The target was a DUF2783 domain-containing protein from Pseudomonadota.

Target sequence: MAKLILSPNLEDADGFYEALLNVHEGLEDEETHALNARLVLVLANHIGNNEILADAIAASAEALKSR

Starting antibody Fv, numbered sequentially along each chain: VH: QVQLVQSGAEVKKPGSSVKVSCKASGGSIFVNAISWVRQAPGQGLEWMGWIYSVAAARNYAQKFQGRVIITADESSNTAYMELNSLKSEDTAVYYCAKILAVPGGDDSGYAVQILDIWGQGTMVTVSS VL: DIVLTQTPLSLPVSLGDQASISCRSSQSLLDSNGNSYLHWYLQKPGQSPKLLIYKVSERASGVPDRFSGSGSGTDFTLKISRVEAEDLGVYFCSQADDDDRFTFGAGTKLELK

Co-folded model of the target and the binder:
Amino acid sequence: MAKLILSPNLEDADGFYEALLNVHEGLEDEETHALNARLVLVLANHIGNNEILADAIAASAEALKSR
Amino acid sequence: QVQLVQSGAEVKKPGSSVKVSCKASGGSIFVNAISWVRQAPGQGLEWMGWIYSVAAARNYAQKFQGRVIITADESSNTAYMELNSLKSEDTAVYYCAKILAVPGGDDSGYAVQILDIWGQGTMVTVSS
Amino acid sequence: DIVLTQTPLSLPVSLGDQASISCRSSQSLLDSNGNSYLHWYLQKPGQSPKLLIYKVSERASGVPDRFSGSGSGTDFTLKISRVEAEDLGVYFCSQADDDDRFTFGAGTKLELK
């Protein structure tokens, strides 16, 4: 069965992270929120699987509770 | 590119705790998982656990569950391993290592995990 | 947990010899496509371990071609075609399982006769 992966899975974590930070440089808060929302949905479209996506939402929401 | 530098050697009494630090440079501990592995004198490697901060995920070896706490501080780019209730058997060199995910050979999406960059090690001696 | 059994535990050699180290897994390491995910680390005297071979046969950056890995499923071999002084140390096989837990073999010490 398809399963949300929460172990390391990025091929070039630092390269991706740097690219992400660079695209946010100079943005106002509203622009940052819009960019992140669009990026989340583009990535979600690539993943497609509803159980994985629901689990990702739950995991992200749980992280906000100061784990 | 990425380098991991660990805190200095420690001498501890049985029953106490130790907290070893692992500072990263050239990369981020937020998006890179950090694993902890120890090696008792003259012995092999024993995996203790890892932390993957961006995913809010931790994993501990069953042997250490309840005694080990692995944490990370993104602002200082430093990971920590705390081992409680120390015994003489805990005398070892403690390593931090970065997990590199490489593509697997199937279509599961599962990456193969290896330890590509290691810290210099921290000797912890537990003696009465 | 998956147990990795290395043989021999000590391998005395002369420089220039061929060396062969075995690692056996308690469970199959095959994926659905018939690939296996077994890795090798070398710990030279006084140093931290370093990745040597990953995914059975892939050499890490800077690792000379005298090192080769082979095997599948439960049986894996690391070979050194011509041992040099810089190759001395302890070799560990390793794997990470489906629950993202790492295990290591007990190690094979490659040492001069």

All structures and outcomes reported here are computed predictions, plausible but untested by experiment.

Trial 1 introduced VH S28A/Y52G. VH S28 lay against target Y17 and hydrogen-bonded to target D14 through its backbone, while VH Y52 covered target L6, S7 and P8. The variant was predicted to bind worse than the starting design. It had no reliable pose, possibly because glycine left nothing in place of the aromatic ring.

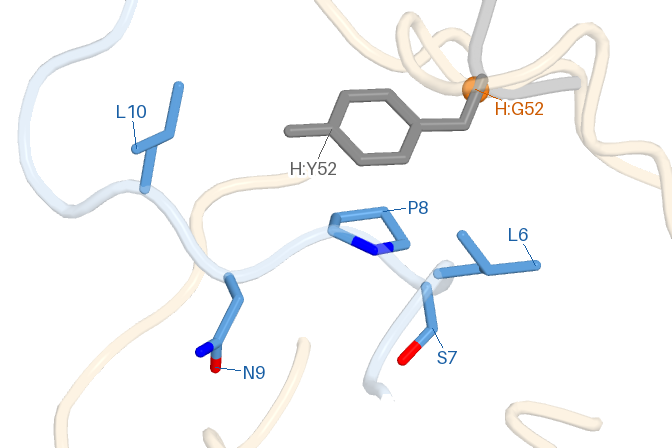
VH Y52G beside target L6 to L10, with old side chains in gray, new ones in orange and target residues in blue. In every panel, a dashed line is a polar contact in that particular model; some don't hold up in repeat predictions, and the text doesn't count them.

Trial 2 tested VH F30Y/N32S/W50Y/Y52H. VH F30 grazed target Y17, VH N32 hydrogen-bonded to target D14, and VH W50 and Y52 together covered target L6 to P8. Predicted binding was far worse. The complex could not be placed with confidence, perhaps because several anchoring side chains changed at once.

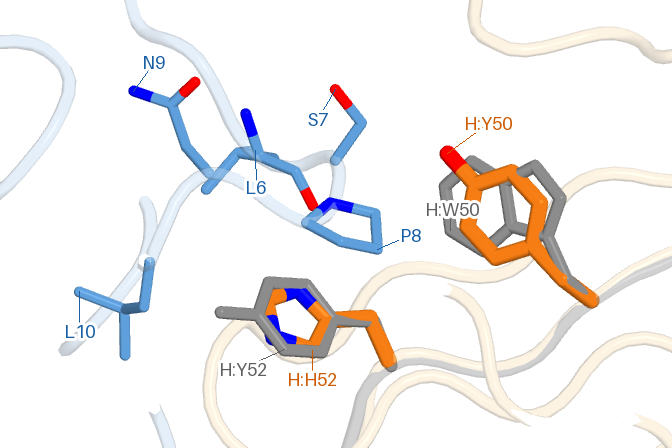
VH W50Y/Y52H near target L6 to L10, with the variant laid onto the earlier design's pose.

Trial 3 made VH A101V/P103S in CDR-H3, where the alanine touched target N9 and the proline target E11. This design was predicted to bind better and became the incumbent. VH V101 spanned target P8 to E11, and the backbones of VH G104 and G105 gained hydrogen bonds to target E11 and N9, respectively. These gains probably outweighed the faint contact of VH S103 with target E11, the lost packing of VH A111 against target N9, and the lost bond from VH Q113 to target S7.

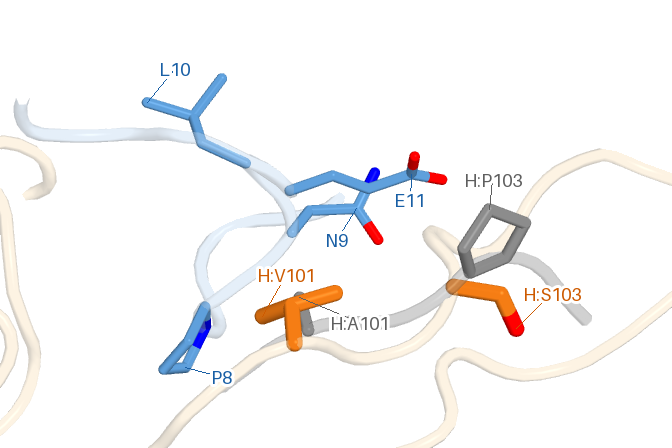
VH A101V/P103S with target P8 to E11.

In trial 4, VH G27R/I99W/G104H replaced residues that, in order, brushed target D14, rested on target P8 and hydrogen-bonded to target E11. The result was predicted to bind far worse. VH R27 formed a salt bridge with target D14 and VH W99 still met target P8, but VH H104 disengaged. The backbone bonds of VH S28 and G105 also vanished, as did packing of VH W50 against target P8, suggesting that the added bulk displaced the loops.

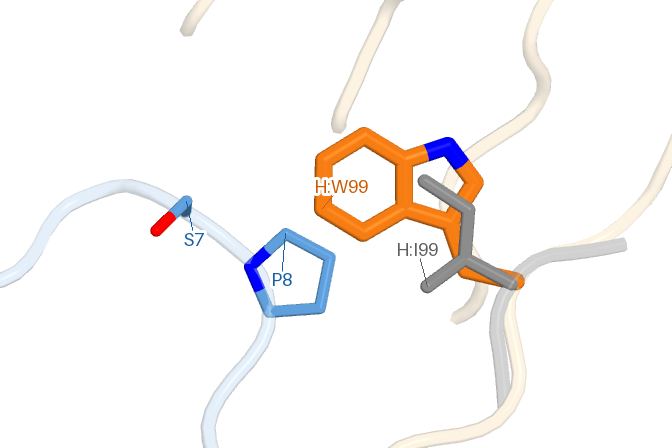
VH I99W with target S7 and P8.

Trial 5, VH G26H/Y52S, altered a glycine at the edge of target D14 and the tyrosine over target L6 to P8. Modelled binding was far worse. VH H26 made no stable contact and VH S52 only skimmed target L6. New packing of VH Q113 against target P8 apparently could not replace the ring's broad surface.

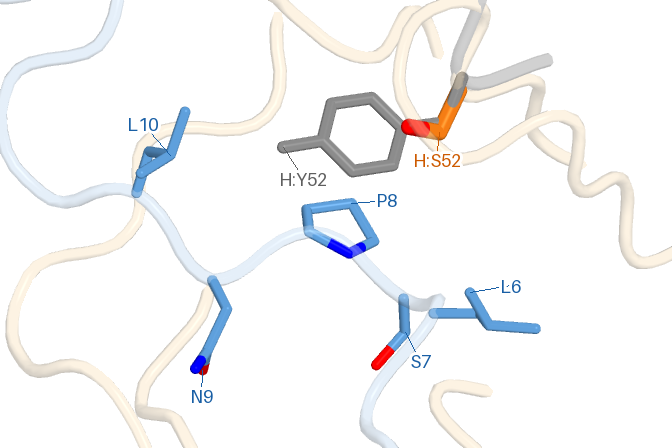
VH Y52S with target L6 to L10.

Trial 6 combined VH G26A/S103D with VL D100E. The VH residues lightly touched target D14 and E11, respectively, and VL D100 packed against and hydrogen-bonded to target S7. The variant was predicted to bind about as well as the incumbent, which was retained. VL E100 kept both interactions, consistent with either carboxylate suiting the serine hydroxyl. VH A26 had no lasting contact, and VH D103 put a like charge near target E11 without evident net cost.

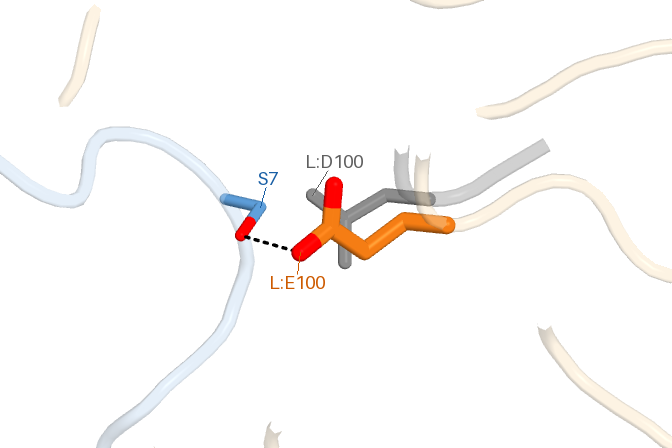
VL D100E with target S7.

Trial 7 introduced VH G26S/V102N/G104A/G105E. The first two positions grazed target D14 and E11, and the other two made backbone bonds to target E11 and N9. The design was predicted to bind worse. None of the new residues held a contact, and VH Q113 lost a hydrogen bond to the backbone of target P8. CDR-H3 may have shifted, perhaps because the new glutamate was disfavored near an acidic stretch of the target.

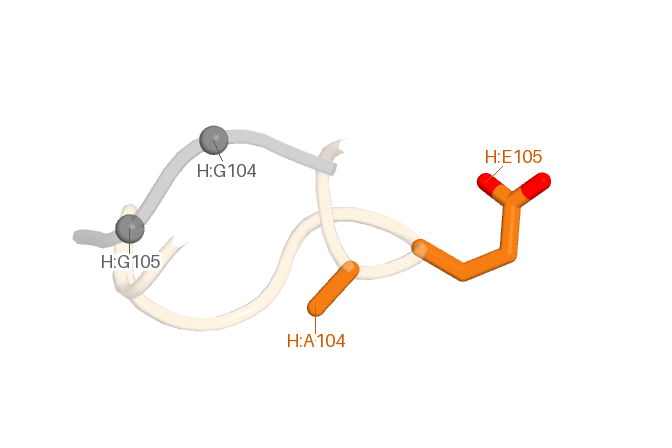
VH G104A/G105E, with the old binder laid onto the new pose and no target residue near enough to draw.

Trial 8 made VH V31W/N32D/V102T/G104M. VH V31 sat against helical target residues A13 and Y17, and VH N32 bonded to target D14; VH V102 brushed target E11, to which VH G104 bonded. Binding was predicted to be far worse, and no dependable pose emerged. Crowding by tryptophan and repulsion between VH D32 and target D14 were both plausible causes.

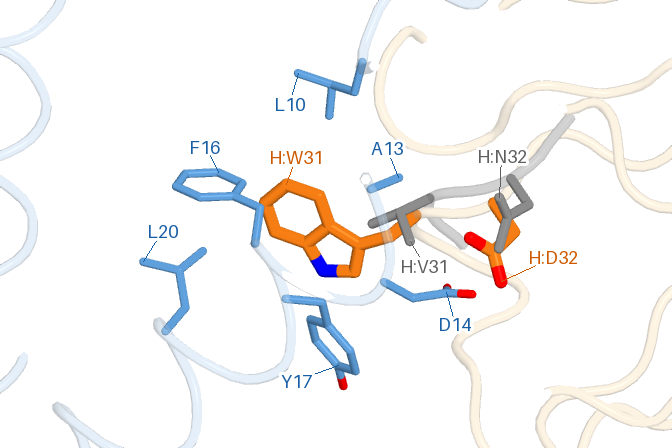
VH V31W/N32D with target residues including A13, D14 and Y17.

In trial 9, VH A55F/G105Q changed an alanine against target L6 and the glycine bonded to target N9. The pair was predicted to bind worse. VH Q105 kept the backbone bond and reached target I5. VH F55 still touched target L6, but VH A57 no longer did, suggesting that the ring crowded out its neighbor.

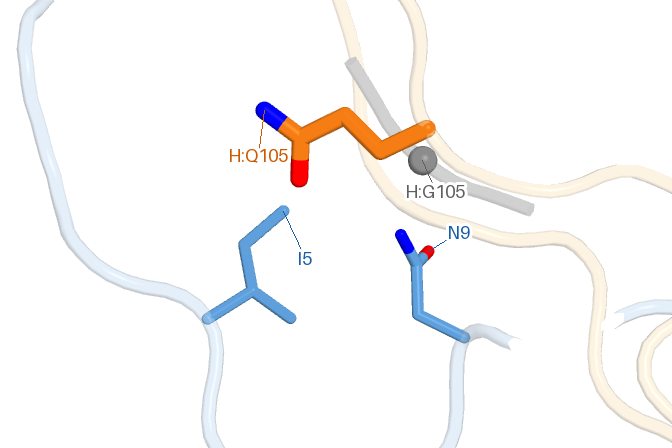
VH G105Q with target I5 and N9.

Trial 10 joined VH L100M/G104A to VL D97S. VH L100 skimmed target E11, VH G104 bonded to it, and VL D97 had no persistent contact. Predicted to bind better, this variant became the incumbent. VH A104 preserved the backbone bond and added packing against target N9 and E11, while the other new residues made no stable contact. The added methyl group was a plausible contributor, although it was not tested alone and had not engaged among the different neighbors of trial 7.

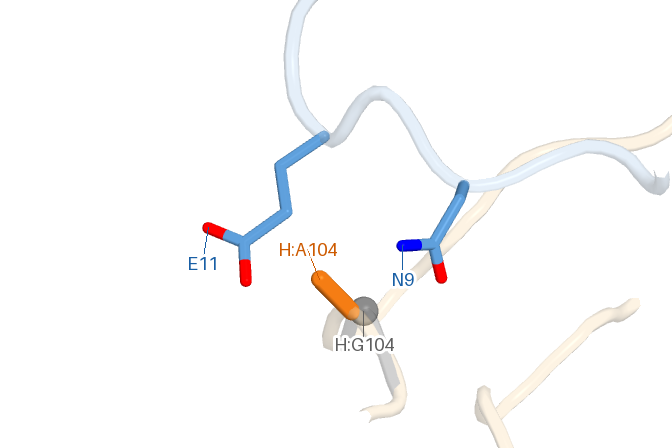
VH G104A with target N9 and E11.

Trial 11 tested VH S28A/W50M/A56R with VL D100S. VH S28 engaged target D14 and Y17, VH W50 covered target S7 and P8, VH A56 grazed target A63, and VL D100 bonded to target S7. Predicted binding was worse. VH A28 kept the serine's contacts, VH R56 packed against target A63 and bonded to target S66, and VL D98 gained a backbone bond to target S7. However, VH M50 and VL S100 largely released target S7, and VH A57 left target L6, losses that likely outweighed the gains.

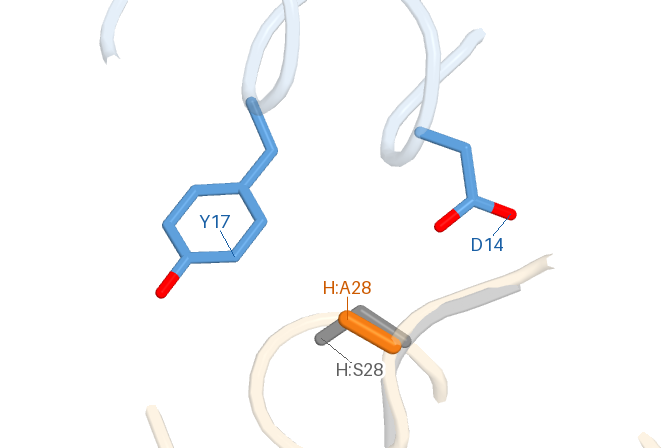
VH S28A with target D14 and Y17.

Trial 12, VH G26V/G27H/V31A/V101I, replaced two glycines bordering target D14, the valine on target A13 and Y17, and the valine along target P8 to E11. It was predicted to bind far worse. VH V26 made no firm contact, but VH H27 gained a hydrogen bond to target D14, and VH A31 and I101 kept their partners. The contacts did not explain the decline.

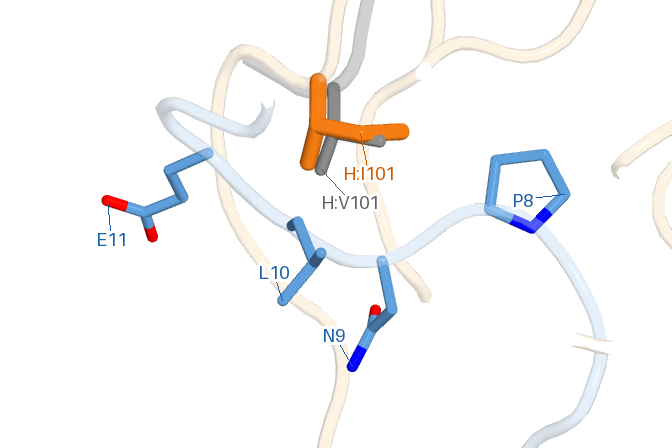
VH V101I with target P8 to E11.

Trial 13 introduced VH N32R/A57F/V101W/Q113M. In order, the original residues bonded to target D14, touched target L6, lined target P8 to E11 and bonded to the backbone of target P8. The variant was predicted to bind far worse and lacked a credible pose. The larger side chains may not have fitted, and methionine could not reproduce glutamine's hydrogen bonding.

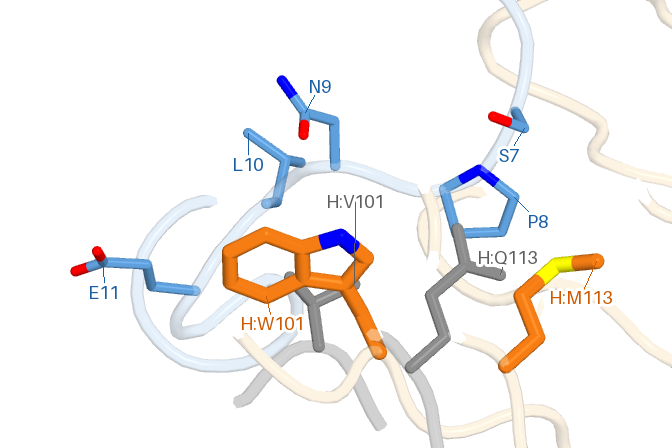
VH V101W/Q113M with target S7 to E11.

Trial 14 paired VH G105N/Y110R with VL L30E/A96V. Of the original residues, only VH G105 consistently met the target, through its backbone bond to target N9. The design was predicted to bind better and replaced the incumbent. VH N105 retained that bond and added packing against target I5, while the other three remained unengaged. This packing may have helped, but glutamine had made the same contacts in trial 9, and indirect effects of the other substitutions could not be excluded.

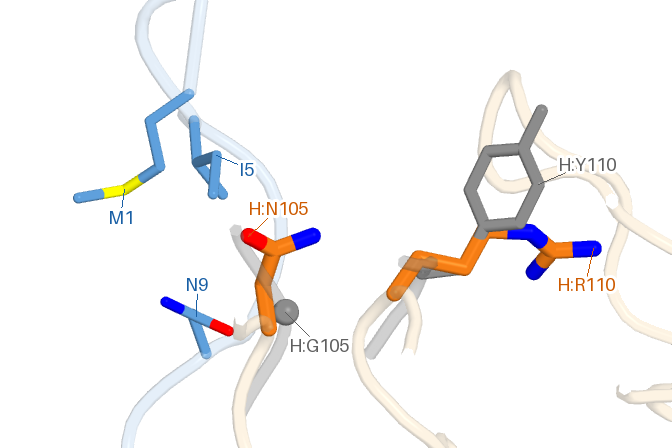
VH G105N/Y110R with target M1, I5 and N9.

In trial 15, VH A55G/V102Y changed the alanine on target L6 and a valine grazing target E11. The prediction was for far worse binding. VH G55 scarcely reached target L6 and VH Y102 found no stable partner. VH F30 also lost packing against target Y17, and VH A104 against target N9, suggesting a disturbance across several loops.

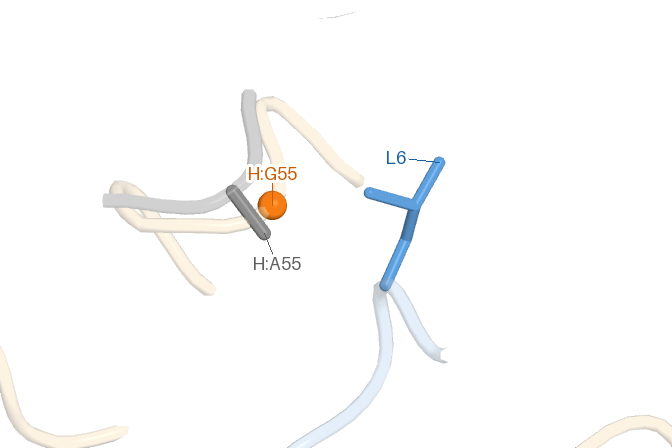
VH A55G with target L6.

Trial 16 made VH Y52P/I99L/V101I, at positions whose contacts converged on target P8. This combination was predicted to bind far worse. No pose was well defined, probably in part because proline removed the aromatic surface and constrained the CDR-H2 backbone.

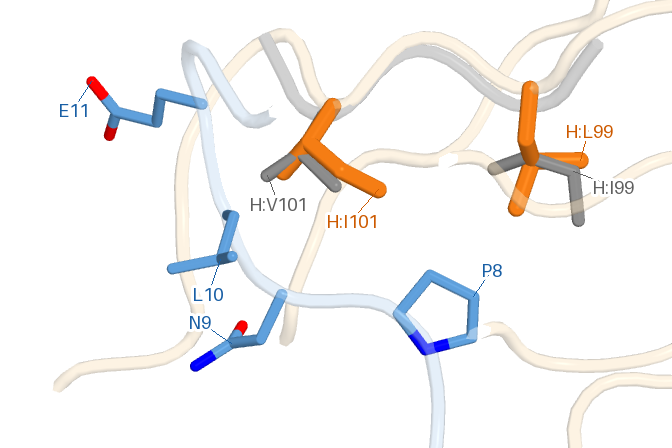
VH I99L/V101I with target P8 to E11.

Trial 17 tested VH S28T/A104I/N105D. The serine engaged target D14 and Y17, the alanine target N9 and E11, and the asparagine target I5 and N9. Computed binding was far worse. VH T28 preserved its contacts, but VH I104 kept only packing against target E11 and VH D105 detached. VH W50 also left target P8, although VH A111 regained target N9. Bulk and negative charge likely cost CDR-H3 its backbone bonds.

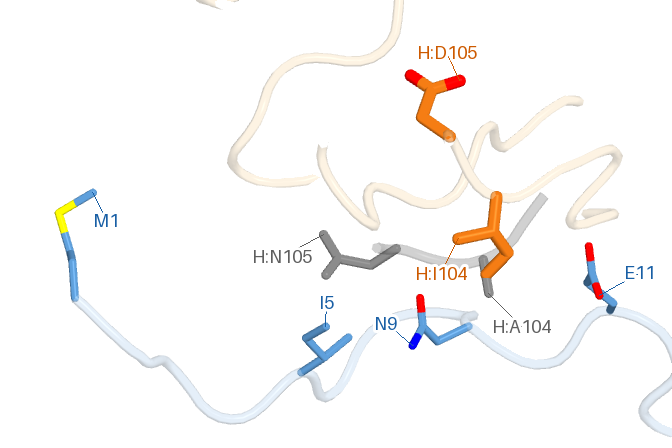
VH A104I/N105D with target M1, I5, N9 and E11.

The best design came from trial 14 and carried VH L100M/A101V/P103S/G104A/G105N/Y110R and VL L30E/A96V/D97S. It was predicted to bind far better than the starting design, with a confidently modelled interface.

Final sequence: VH: QVQLVQSGAEVKKPGSSVKVSCKASGGSIFVNAISWVRQAPGQGLEWMGWIYSVAAARNYAQKFQGRVIITADESSNTAYMELNSLKSEDTAVYYCAKIMVVSANDDSGRAVQILDIWGQGTMVTVSS VL: DIVLTQTPLSLPVSLGDQASISCRSSQSLEDSNGNSYLHWYLQKPGQSPKLLIYKVSERASGVPDRFSGSGSGTDFTLKISRVEAEDLGVYFCSQVSDDDRFTFGAGTKLELK

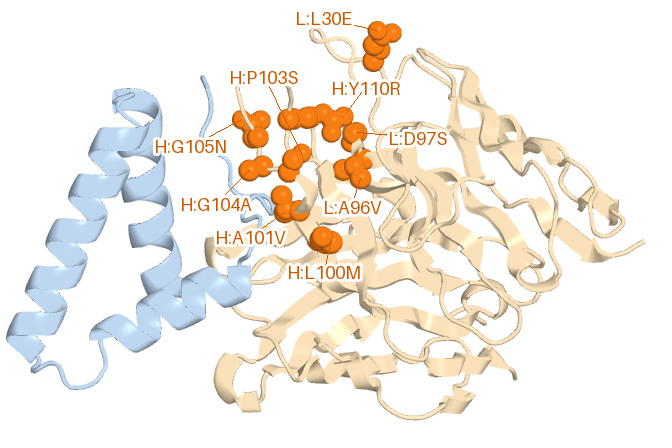
The final complex, with the target in pale blue, the binder in pale orange and side chains that differ from the start as orange spheres.

Overall, the predictions favored a binder that closely followed the target loop from I5 to E11. Aromatic VH W50 and Y52 and aliphatic VH A33 and I99 surrounded target P8, whose backbone bonded to VH Q113. Alanines at VH 55 and 57 suited target L6, and a carboxylate at VL 100 suited target S7. In CDR-H3, the preferred combination was valine at VH 101, alanine at VH 104 and neutral asparagine at VH 105, giving compact packing and backbone bonds to target N9 and E11. On the adjoining helix, polar VH S28 and N32 bonded to target D14, while hydrophobic VH F30 and V31 covered target Y17.

The predictions disfavored designs that replaced VH Y52 or N32, added bulk at VH 27, 55 or 99, exceeded valine at VH 101 or alanine at VH 104, or placed an acid at VH 105. Because every trial combined substitutions, these positional preferences remained inferences.